# Mutating an antibody against RelA

The target is a stretch of bacterial RelA, a bifunctional enzyme that makes and breaks down the stress signal (p)ppGpp. Its binding site is mostly helical, with hydrophobic and aromatic side chains lying among charged ones.

Target sequence: MGKDLRVIFVKLADRIHNLQTLHYHPEANKREKIALETMKIYVPIAKRLGLYQYQVALENACFKILYPEEFERII

The binder is an antibody Fv with heavy (HC) and light (LC) chains, each numbered sequentially rather than by an antibody numbering scheme.

Starting design: VH: EVKLVESGGGLVKLGGSLKLSCAASGFTFSNYAMSWVRQTPEKRLELVAAINSDGSSTYYPDTVKGLFTISRDNAKNTLYLQMSRLKSEDTALYYCTRDVFSRYPIYIMDYWGQGTSVTVSS VL: DIVLTQSTSSLSASLGDRVTITCRASQDIRIFLSWYQQRPDGTVKLLIYYADTLESGVPSRFSGSGSGTDYSLTITNLEQEDIATYFCQQQRPRSPPTFGGGTKLEIK

In silico complex, binder last:
């Protein structure tokens, strides 16, 4: 694996930012697709690297989209 | 390297009580939601309790609500299941499980312990 | 509650075979389905989540597919360590999580 850790941090940060604006998207299917991709790809990367703050940020953004009733109960 | 070790199972009479423990190691226990899953003698799996990472929120299916209590001690890296008024239907192998999701359970259990056996006799 | 049906309770196959285990949900579970392997000694591992995503460390000969109500787990090039019981489990949002009845895989 030849990836620079700085590249990985940038990709994680870009995904977090993208997710923070995602709830404005009118199509629920697209929001769900992006959230599932994040849970399948980006969260495991953050977890494997021990980047807990990135993991939590990604998970929070996905939780609001994928588990909206559960999210409403905890606010 | 993640390790979950259950203990406290055994033989107990109808109407009795039992407290199960699960010792966690190899990960930051306080970051993860946890659950208890039991396997009946008929080999069916059932979720019986779940708890978020800081212990402030719990979930129980109707079958055990008011009878079982899940709790955690994050300083000791230990998960608990207090069982009360035990019935023959509660005979099972009880697994401690970790959720893939931090903080709140989404019920994808990436690590399971070996299980501790509970037998409720008449 | 959403009922998961694994129509085959026991399956026999030979080493090197391709086997497919099915799981049907009583309601649409929109890919919120996991597969677990329980070995004869009782150890349980997560294999697949979100219908088709392989958990880290799981051999690539395992794969999952499906959507809606119909899901499957496929094992190619069957090996001795694959002797186990396989459970599907749904965790659709807003629904209590439930498990299938299991499919026991045996080697001929």
């Amino acid at each position: 694996m030849g990836k620079d850790l700085r590249v990985i941090f940038v990709k994680l940060a870009d995904r977090i930012h993208n997710l923070q604006t995602l709830h404005y998207h009118p199509e629920a299917n697209k929001r769900e697709k992006i959230a599932l991709e994040t849970m399948k790809i980006y969260v495991p990367i953050a977890k494997r690297l021990g980047l807990y703050q990135y993991q939590v940020a990604l998970e929070n953004a996905c939780f609001k989209i994928l588990y909206p009733e559960e999210f409403e109960r905890i606010i | 390297e993640v390790k979950l070790v259950e203990s406290g199972g055994g033989l107990v009479k109808l109407g009795g009580s039992l407290k199960l423990s699960c010792a966690a190691s190899g990960f930051t226990f306080s970051n993860y939601a946890m659950s208890w899953v039991r396997q009946t003698p008929e080999k069916r799996l059932e979720l019986v309790a779940a708890i978020n990472s800081d212990g402030s929120s719990t979930y129980y299916p109707d079958t055990v609500k008011g009878l079982f209590t899940i709790s955690r001690d994050n300083a000791k890296n230990t998960l608990y299941l207090q069982m009360s008024r035990l019935k023959s239907e509660d005979t099972a192998l009880y697994y401690c499980t970790r959720d893939v999701f931090s903080r709140y359970p989404i019920y994808i259990m990436d690590y399971w312990g070996q299980g501790t056996s509970v037998t409720v006799s008449s | 509650d959403i009922v998961l049906t694994q129509s085959t309770s026991s399956l026999s196959a030979s080493l090197g075979d391709r086997v497919t285990i099915t799981c049907r949900a009583s309601q649409d579970i929109r890919i919120f389905l996991s597969w677990y392997q329980q070995r004869p000694d009782g150890t349980v591992k997560l294999l697949i989540y979100y219908a088709d995503t392989l958990e880290s460390g799981v051999p690539s000969r395992f794969s999952g597919s499906g959507s809606g109500t119909d899901y499957s787990l496929t094992i190619t090039n069957l090996e001795q360590e694959d002797i186990a019981t396989y459970f599907c489990q749904q965790q659709r949002p807003r629904s209590p999580p439930t498990f299938g009845g299991g499919t026991k895989l045996e080697i001929k």

All structures and binding outcomes here are computational estimates, and none has been measured. Each variant is made from, and compared with, the best design so far: the current lead.

## Variant 1: HC F101I and LC Y50K

If HC F101I and LC Y50K went into the binder, would the predicted complex be more or less stable?

Result: Much less stable, and neither mutation is kept. HC F101, in CDR-H3, packs against target M39, E59 and F63. LC Y50, in CDR-L2, rests on target L36, M39 and K40 and hydrogen-bonds to Y67. The variant cannot be placed reliably. Losing both rings probably removes important packing, though their effects cannot be separated.

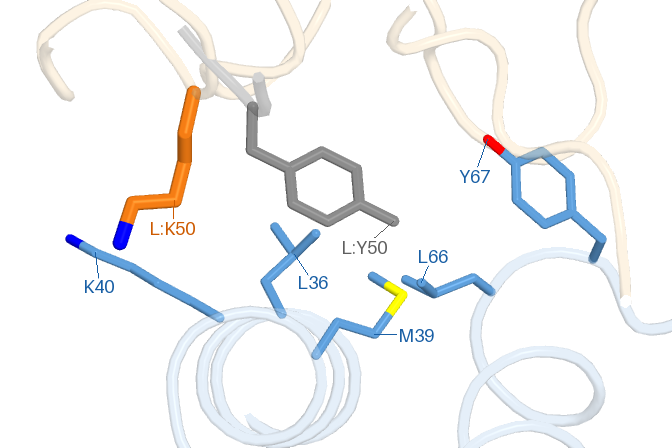
LC Y50K beside target L36, M39, K40 and Y67, with the old side chain gray, the new one orange and target residues blue. Dashes in these pictures mark polar contacts in a single prediction; some don't hold up in repeat predictions, and the text doesn't count them.

## Variant 2: HC F101K and LC T53I

Would you expect HC F101K with LC T53I to destabilise the complex?

Result: Yes, it is likely to be greatly destabilised, so the lead stands. No dependable binding arrangement emerges. Lysine brings charge to the largely hydrophobic spot that HC F101 fills, a plausible cause, but CDR-L2 T53, which lies against target K40, changes too.

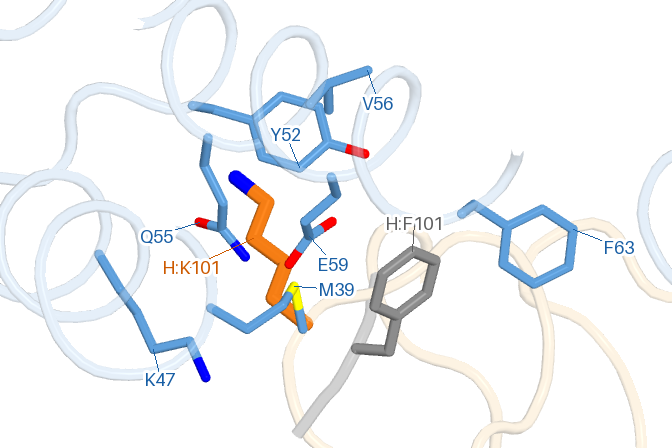
HC F101K, overlaid on the earlier pose, near target M39, E59 and F63.

## Variant 3: HC N31D and HC S102D

Are HC N31D and S102D predicted to weaken or strengthen the binder's grip?

Result: They weaken it severely in the prediction and are dropped. In the lead, CDR-H1 N31 packs on target Y52, while CDR-H3 S102 hydrogen-bonds to target E59 through both backbone and side chain. The variant's position is uncertain. An aspartate facing E59 could be repelled, although either mutation may contribute.

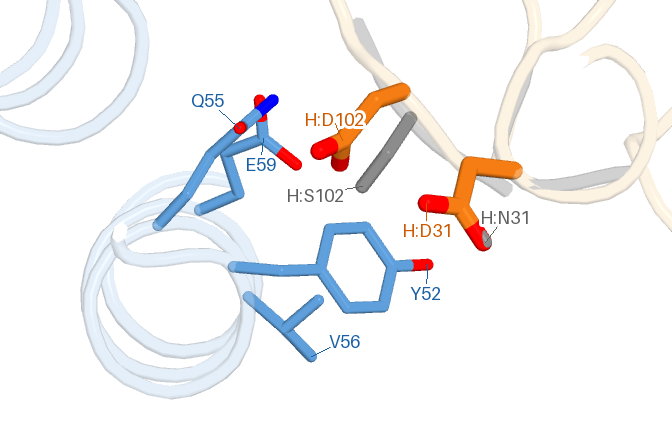
HC S102D and N31D, overlaid on the earlier pose, with target Y52 and E59.

## Variant 4: HC F101E

Does the HC F101E variant weaken or strengthen the modelled association?

Result: It weakens it drastically and is discarded. This mutation alone leaves no trustworthy pose. Glutamate is probably a poor substitute for a ring against target M39 and F63, especially with acidic E59 alongside.

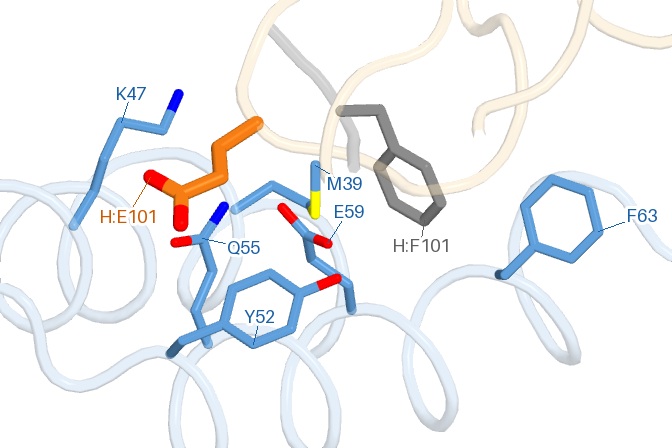
HC F101E, overlaid on the earlier pose, among target M39, E59 and F63.

## Variant 5: LC R94Y

With LC R94Y, would the computed complex be more or less stable?

Result: Less stable, so the lead is unchanged. This CDR-L3 arginine forms a salt bridge with target E69, and its backbone hydrogen-bonds to E70. Tyrosine packs on target P68 and E69 but makes neither bond, and LC T53 loses touch with target K40. The ring's packing apparently fails to compensate.

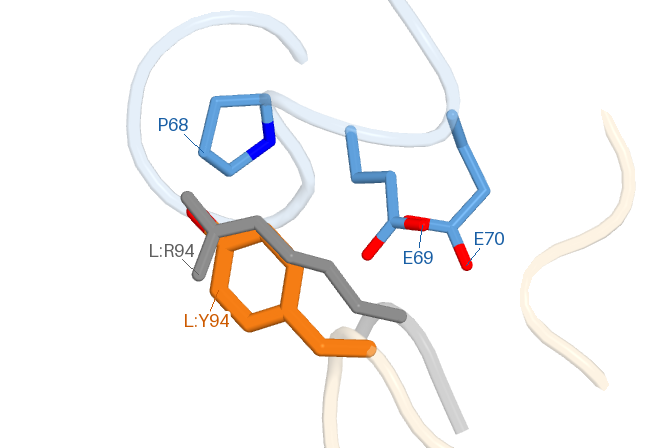
LC R94Y next to target P68, E69 and E70.

## Variant 6: LC Y49R

Would you expect LC Y49R to destabilise the complex?

Result: Yes, it is likely destabilised, and tyrosine stays. This framework residue only grazes target M39, K40 and P44, and arginine just brushes M39. Such faint contacts do not readily explain the loss.

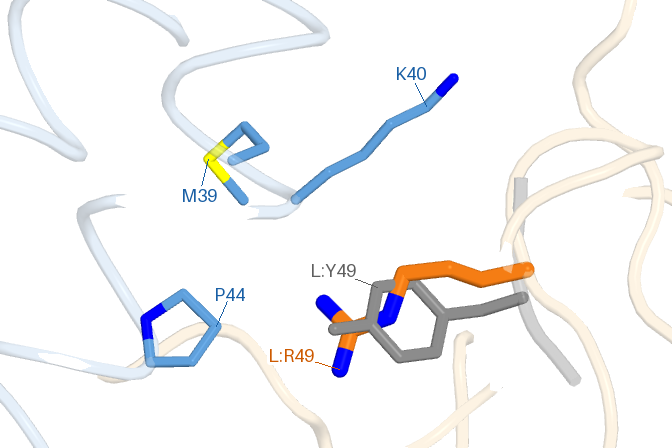
LC Y49R near target M39, K40 and P44.

## Variant 7: HC N31R and LC R94G

Should HC N31R with LC R94G loosen or tighten the predicted grip?

Result: The predicted grip tightens, and this variant becomes the current lead. HC R31 packs on target Y52, as asparagine did. LC G94 gives up the salt bridge to target E69 but retains the backbone hydrogen bond to E70, so that bridge appears dispensable here. The contacts offer no clear reason for the gain, and neither mutation can be credited alone.

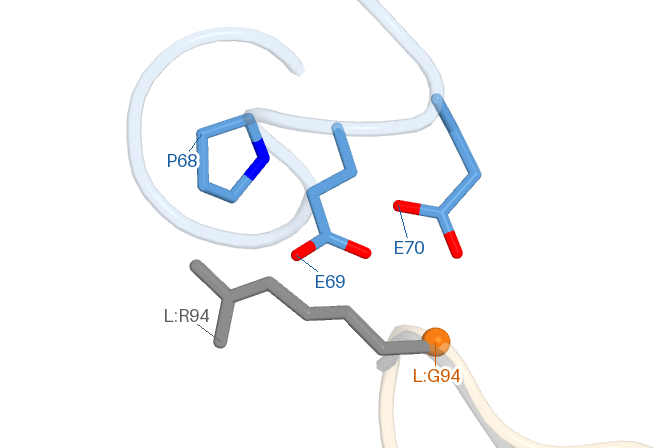
LC R94G beside target P68, E69 and E70.

## Variant 8: HC Y104D and LC R30Y

Does the variant carrying HC Y104D and LC R30Y weaken or strengthen the computed association?

Result: It weakens it greatly, and both are set aside. In the lead, CDR-H3 Y104 covers target F63 and I74. CDR-L1 R30 pairs with target E32 in the starting design. The variant finds no convincing placement, perhaps because aspartate meets a hydrophobic patch, because the arginine's charge is gone, or both.

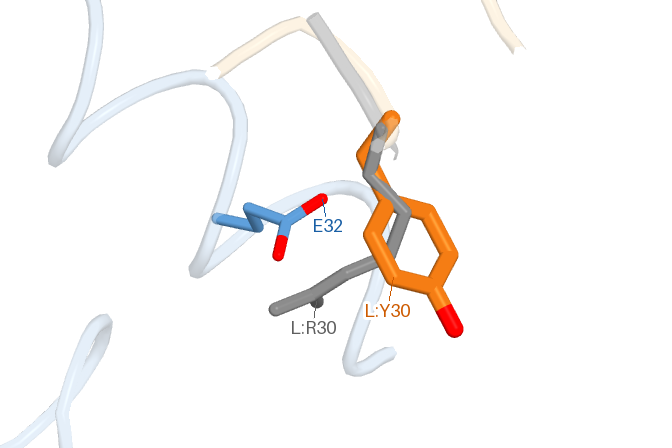
LC R30Y, overlaid on the earlier pose, with target E32.

## Variant 9: HC F101G

If HC F101G went in, would the modelled complex be more or less stable?

Result: Less stable, so phenylalanine remains. Glycine has no side chain to reach target M39, E59 or F63 and makes no lasting contact. Since no charge is introduced, the loss suggests that the ring's packing matters in itself.

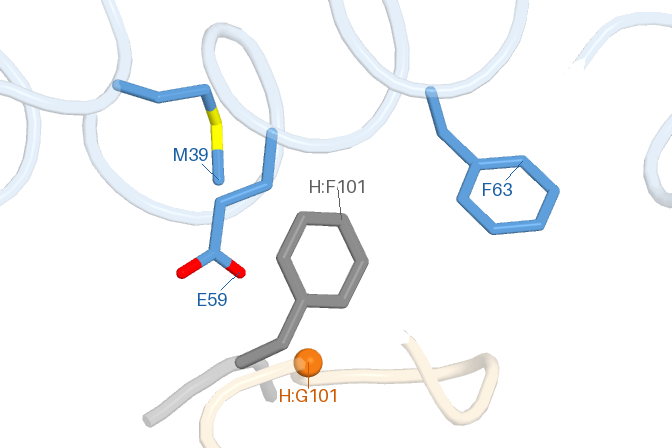
HC F101G facing target M39, E59 and F63.

## Variant 10: HC R103Q

Would you expect HC R103Q to destabilise the complex?

Result: No, stability likely stays about the same, and the lead is retained. In CDR-H3, arginine packs on target V56 and hydrogen-bonds to N60. Glutamine preserves only the hydrogen bond, which suggests that the charge and the V56 contact add little.

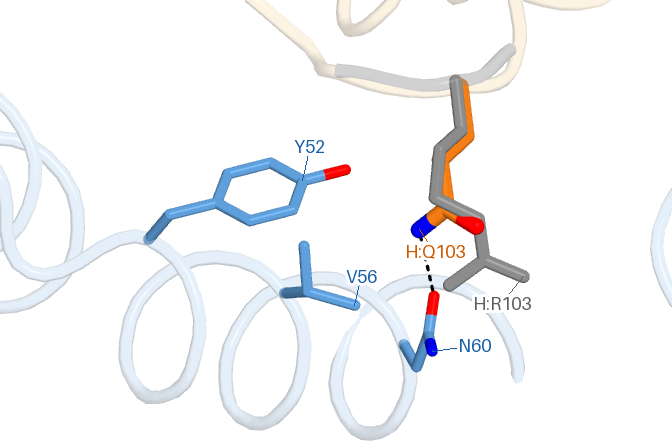
HC R103Q with target V56 and N60.

## Variant 11: HC Y32F and HC R103I

Are HC Y32F and R103I predicted to weaken or strengthen the grip?

Result: The predicted grip weakens, and neither is adopted. CDR-H1 Y32 lightly touches target K47 and Q55, whereas phenylalanine holds no consistent contact. HC I103 only skims target N60, and HC I106 comes away from target F63. Both mutations remove hydrogen-bonding groups, so either could be responsible.

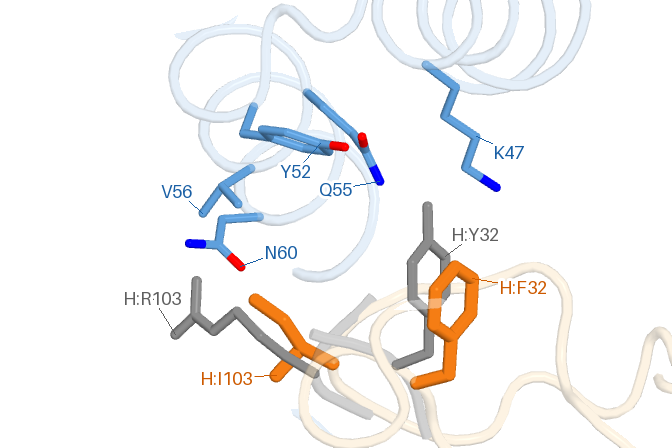
HC R103I and Y32F near target K47, Q55, V56 and N60.

## Variant 12: HC S102K and HC Y104V

Does the HC S102K and Y104V variant weaken or strengthen the modelled association?

Result: It weakens it, leaving the lead in place. HC V104 still packs on target F63 and I74. Despite its complementary charge, HC K102 merely grazes target E59, Y52 and Q55, losing serine's hydrogen bonds. HC V100 also loses its backbone bond to target K47, HC F101 its contact with M39, and HC R103 its bond to N60. The pair seems to unsettle CDR-H3 as a whole.

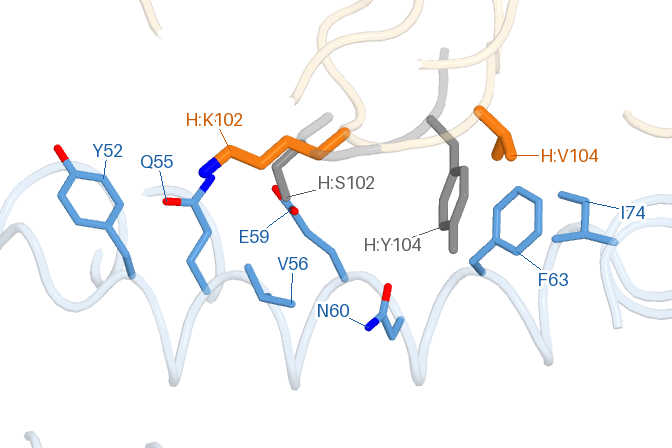
HC S102K and Y104V with target Y52, Q55, E59, F63 and I74.

## Variant 13: LC F32T

With LC F32T, would the predicted complex be more or less stable?

Result: Less stable, and the mutation is dropped. The CDR-L1 phenylalanine lies against target L36, while threonine makes no persistent contact, probably because it is too short. A salt bridge appears between HC D110 and target K47 but evidently does not offset the loss.

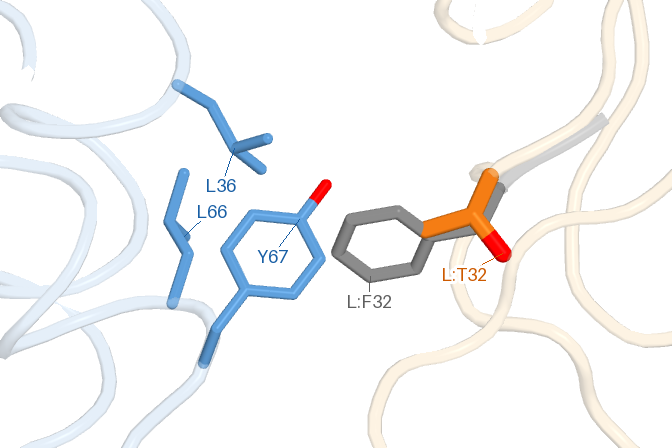
LC F32T near target L36, L66 and Y67.

## Variant 14: LC P93T

Would you expect LC P93T to destabilise the complex?

Result: No, it is likely stabilised, and this variant becomes the current lead. The CDR-L3 proline packs on target Y67. Threonine keeps that contact, reaches P68, and hydrogen-bonds to E70 and the backbone of E69. LC F32 also gains packing on target L66. Unlike proline, threonine can donate hydrogen bonds, which plausibly suits this acidic stretch.

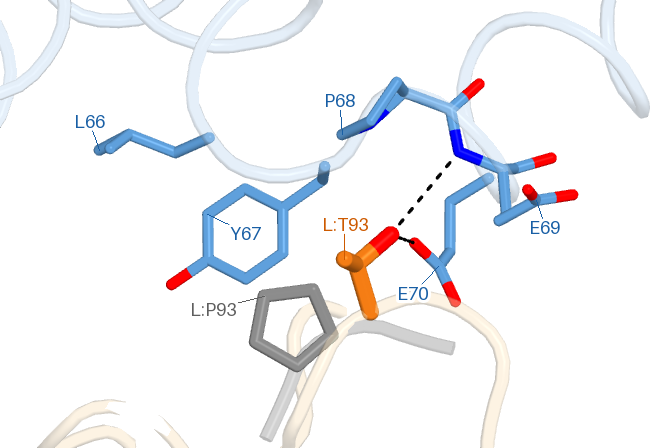
LC P93T alongside target L66, Y67, P68, E69 and E70.

## Variant 15: HC S102D

Should HC S102D alone loosen or tighten the predicted grip?

Result: The predicted grip loosens, so serine stays. Aspartate gains a hydrogen bond to target Q55 but forfeits serine's bonds to E59. It now presses a negative charge against that glutamate, and repulsion probably adds to the cost.

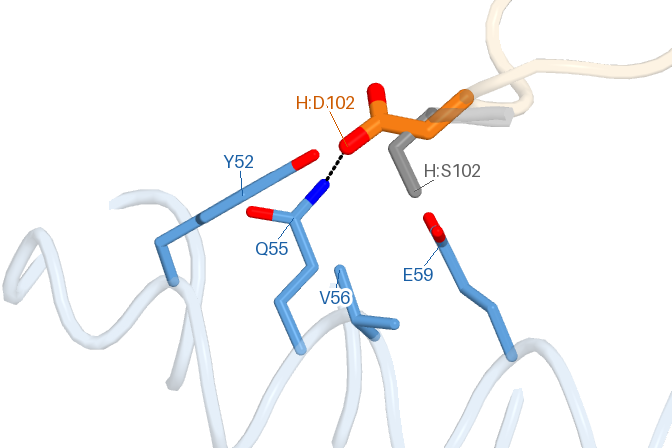
HC S102D with target Q55 and E59.

## Variant 16: HC V100Y and LC G94H

Does the variant with HC V100Y and LC G94H weaken or strengthen the computed association?

Result: It weakens it, and neither is carried forward. HC Y100, in CDR-H3, keeps the backbone bond to target K47, packs on M39 and hydrogen-bonds to M39's backbone. LC H94 packs on target E69 but loses glycine's backbone bond to E70, while LC T93 loses its P68 contact and its bonds to E69 and E70. The CDR-L3 losses may outweigh the CDR-H3 gains, though neither mutation is tested alone.

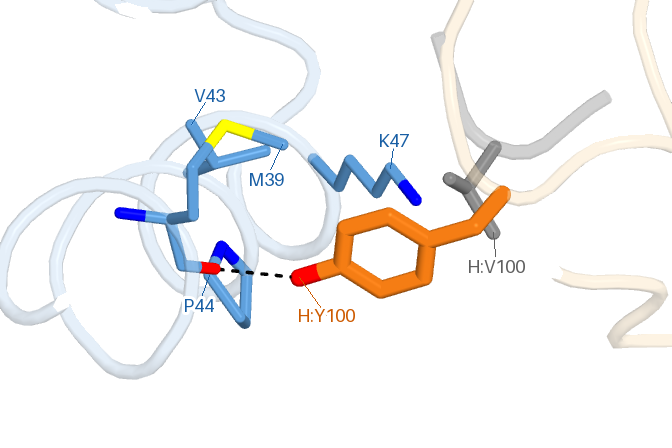
HC V100Y beside target M39, V43, P44 and K47.

## Variant 17: LC T93A

If LC T93A went in, would the modelled complex be more or less stable?

Result: Less stable, so threonine is retained. Alanine packs only on target Y67, much as proline did. The P68 contact and the bonds to E69 and E70 disappear, and LC F32 leaves target L66. Threonine's advantage therefore seems to come from its own side chain, rather than simply from removing proline.

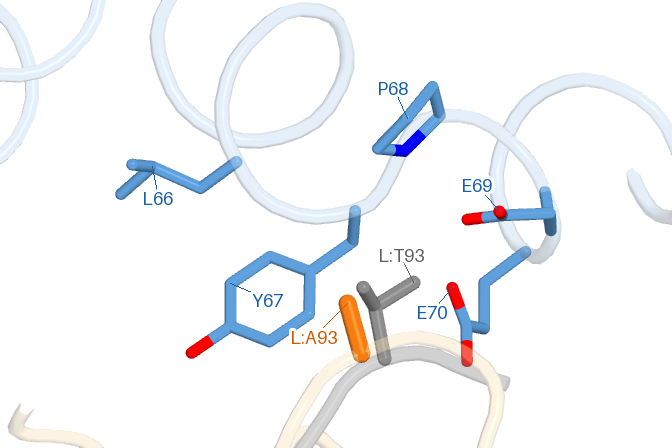
LC T93A with target L66, Y67, P68, E69 and E70.

## Variant 18: HC D110E

Would you expect HC D110E to destabilise the complex?

Result: No, it is likely stabilised, and this variant becomes the current lead. The CDR-H3 aspartate scarcely reaches target K47, whereas glutamate forms a salt bridge with it. The extra methylene probably brings the same charge within range.

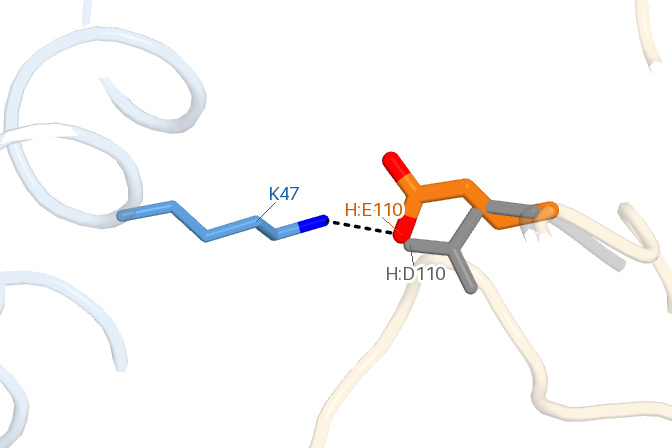
HC D110E and target K47.

## What this target wants from a binder

The best design overall is variant 18, which carries HC N31R, HC D110E, LC R94G and LC P93T. It is predicted to bind far better than the starting design, with a confidently modelled interface.

Final design: VH: EVKLVESGGGLVKLGGSLKLSCAASGFTFSRYAMSWVRQTPEKRLELVAAINSDGSSTYYPDTVKGLFTISRDNAKNTLYLQMSRLKSEDTALYYCTRDVFSRYPIYIMEYWGQGTSVTVSS VL: DIVLTQSTSSLSASLGDRVTITCRASQDIRIFLSWYQQRPDGTVKLLIYYADTLESGVPSRFSGSGSGTDYSLTITNLEQEDIATYFCQQQRTGSPPTFGGGTKLEIK

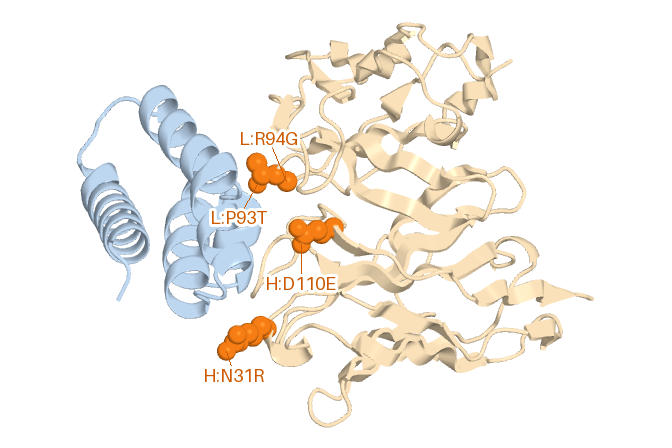
The whole final complex, with the target pale blue, the binder pale orange and side chains that differ from the start as orange spheres.

The predictions favor aromatic rings over the target's hydrophobic surface. The clearest cases are HC F101, against target M39 and F63, and LC F32, which finishes against L66 and Y67. HC Y104 and LC Y50 also pack across this surface, although they are only ever mutated alongside other residues.

Around that core, the predictions favor polar side chains of suitable length: serine at HC 102 for target E59, threonine at LC 93 for target E69 and E70, and glutamate at HC 110 for target K47. Arginine and glutamine serve about equally at HC 103. Glycine at LC 94 and arginine at HC 31 are supported only as a pair.

The models argue against removing or charging the ring at HC 101, shrinking LC F32, placing an acid beside target E59, or putting arginine at LC 49. Rings at LC 94 also appear unfavorable, as both variants carrying one lose the backbone bond to target E70.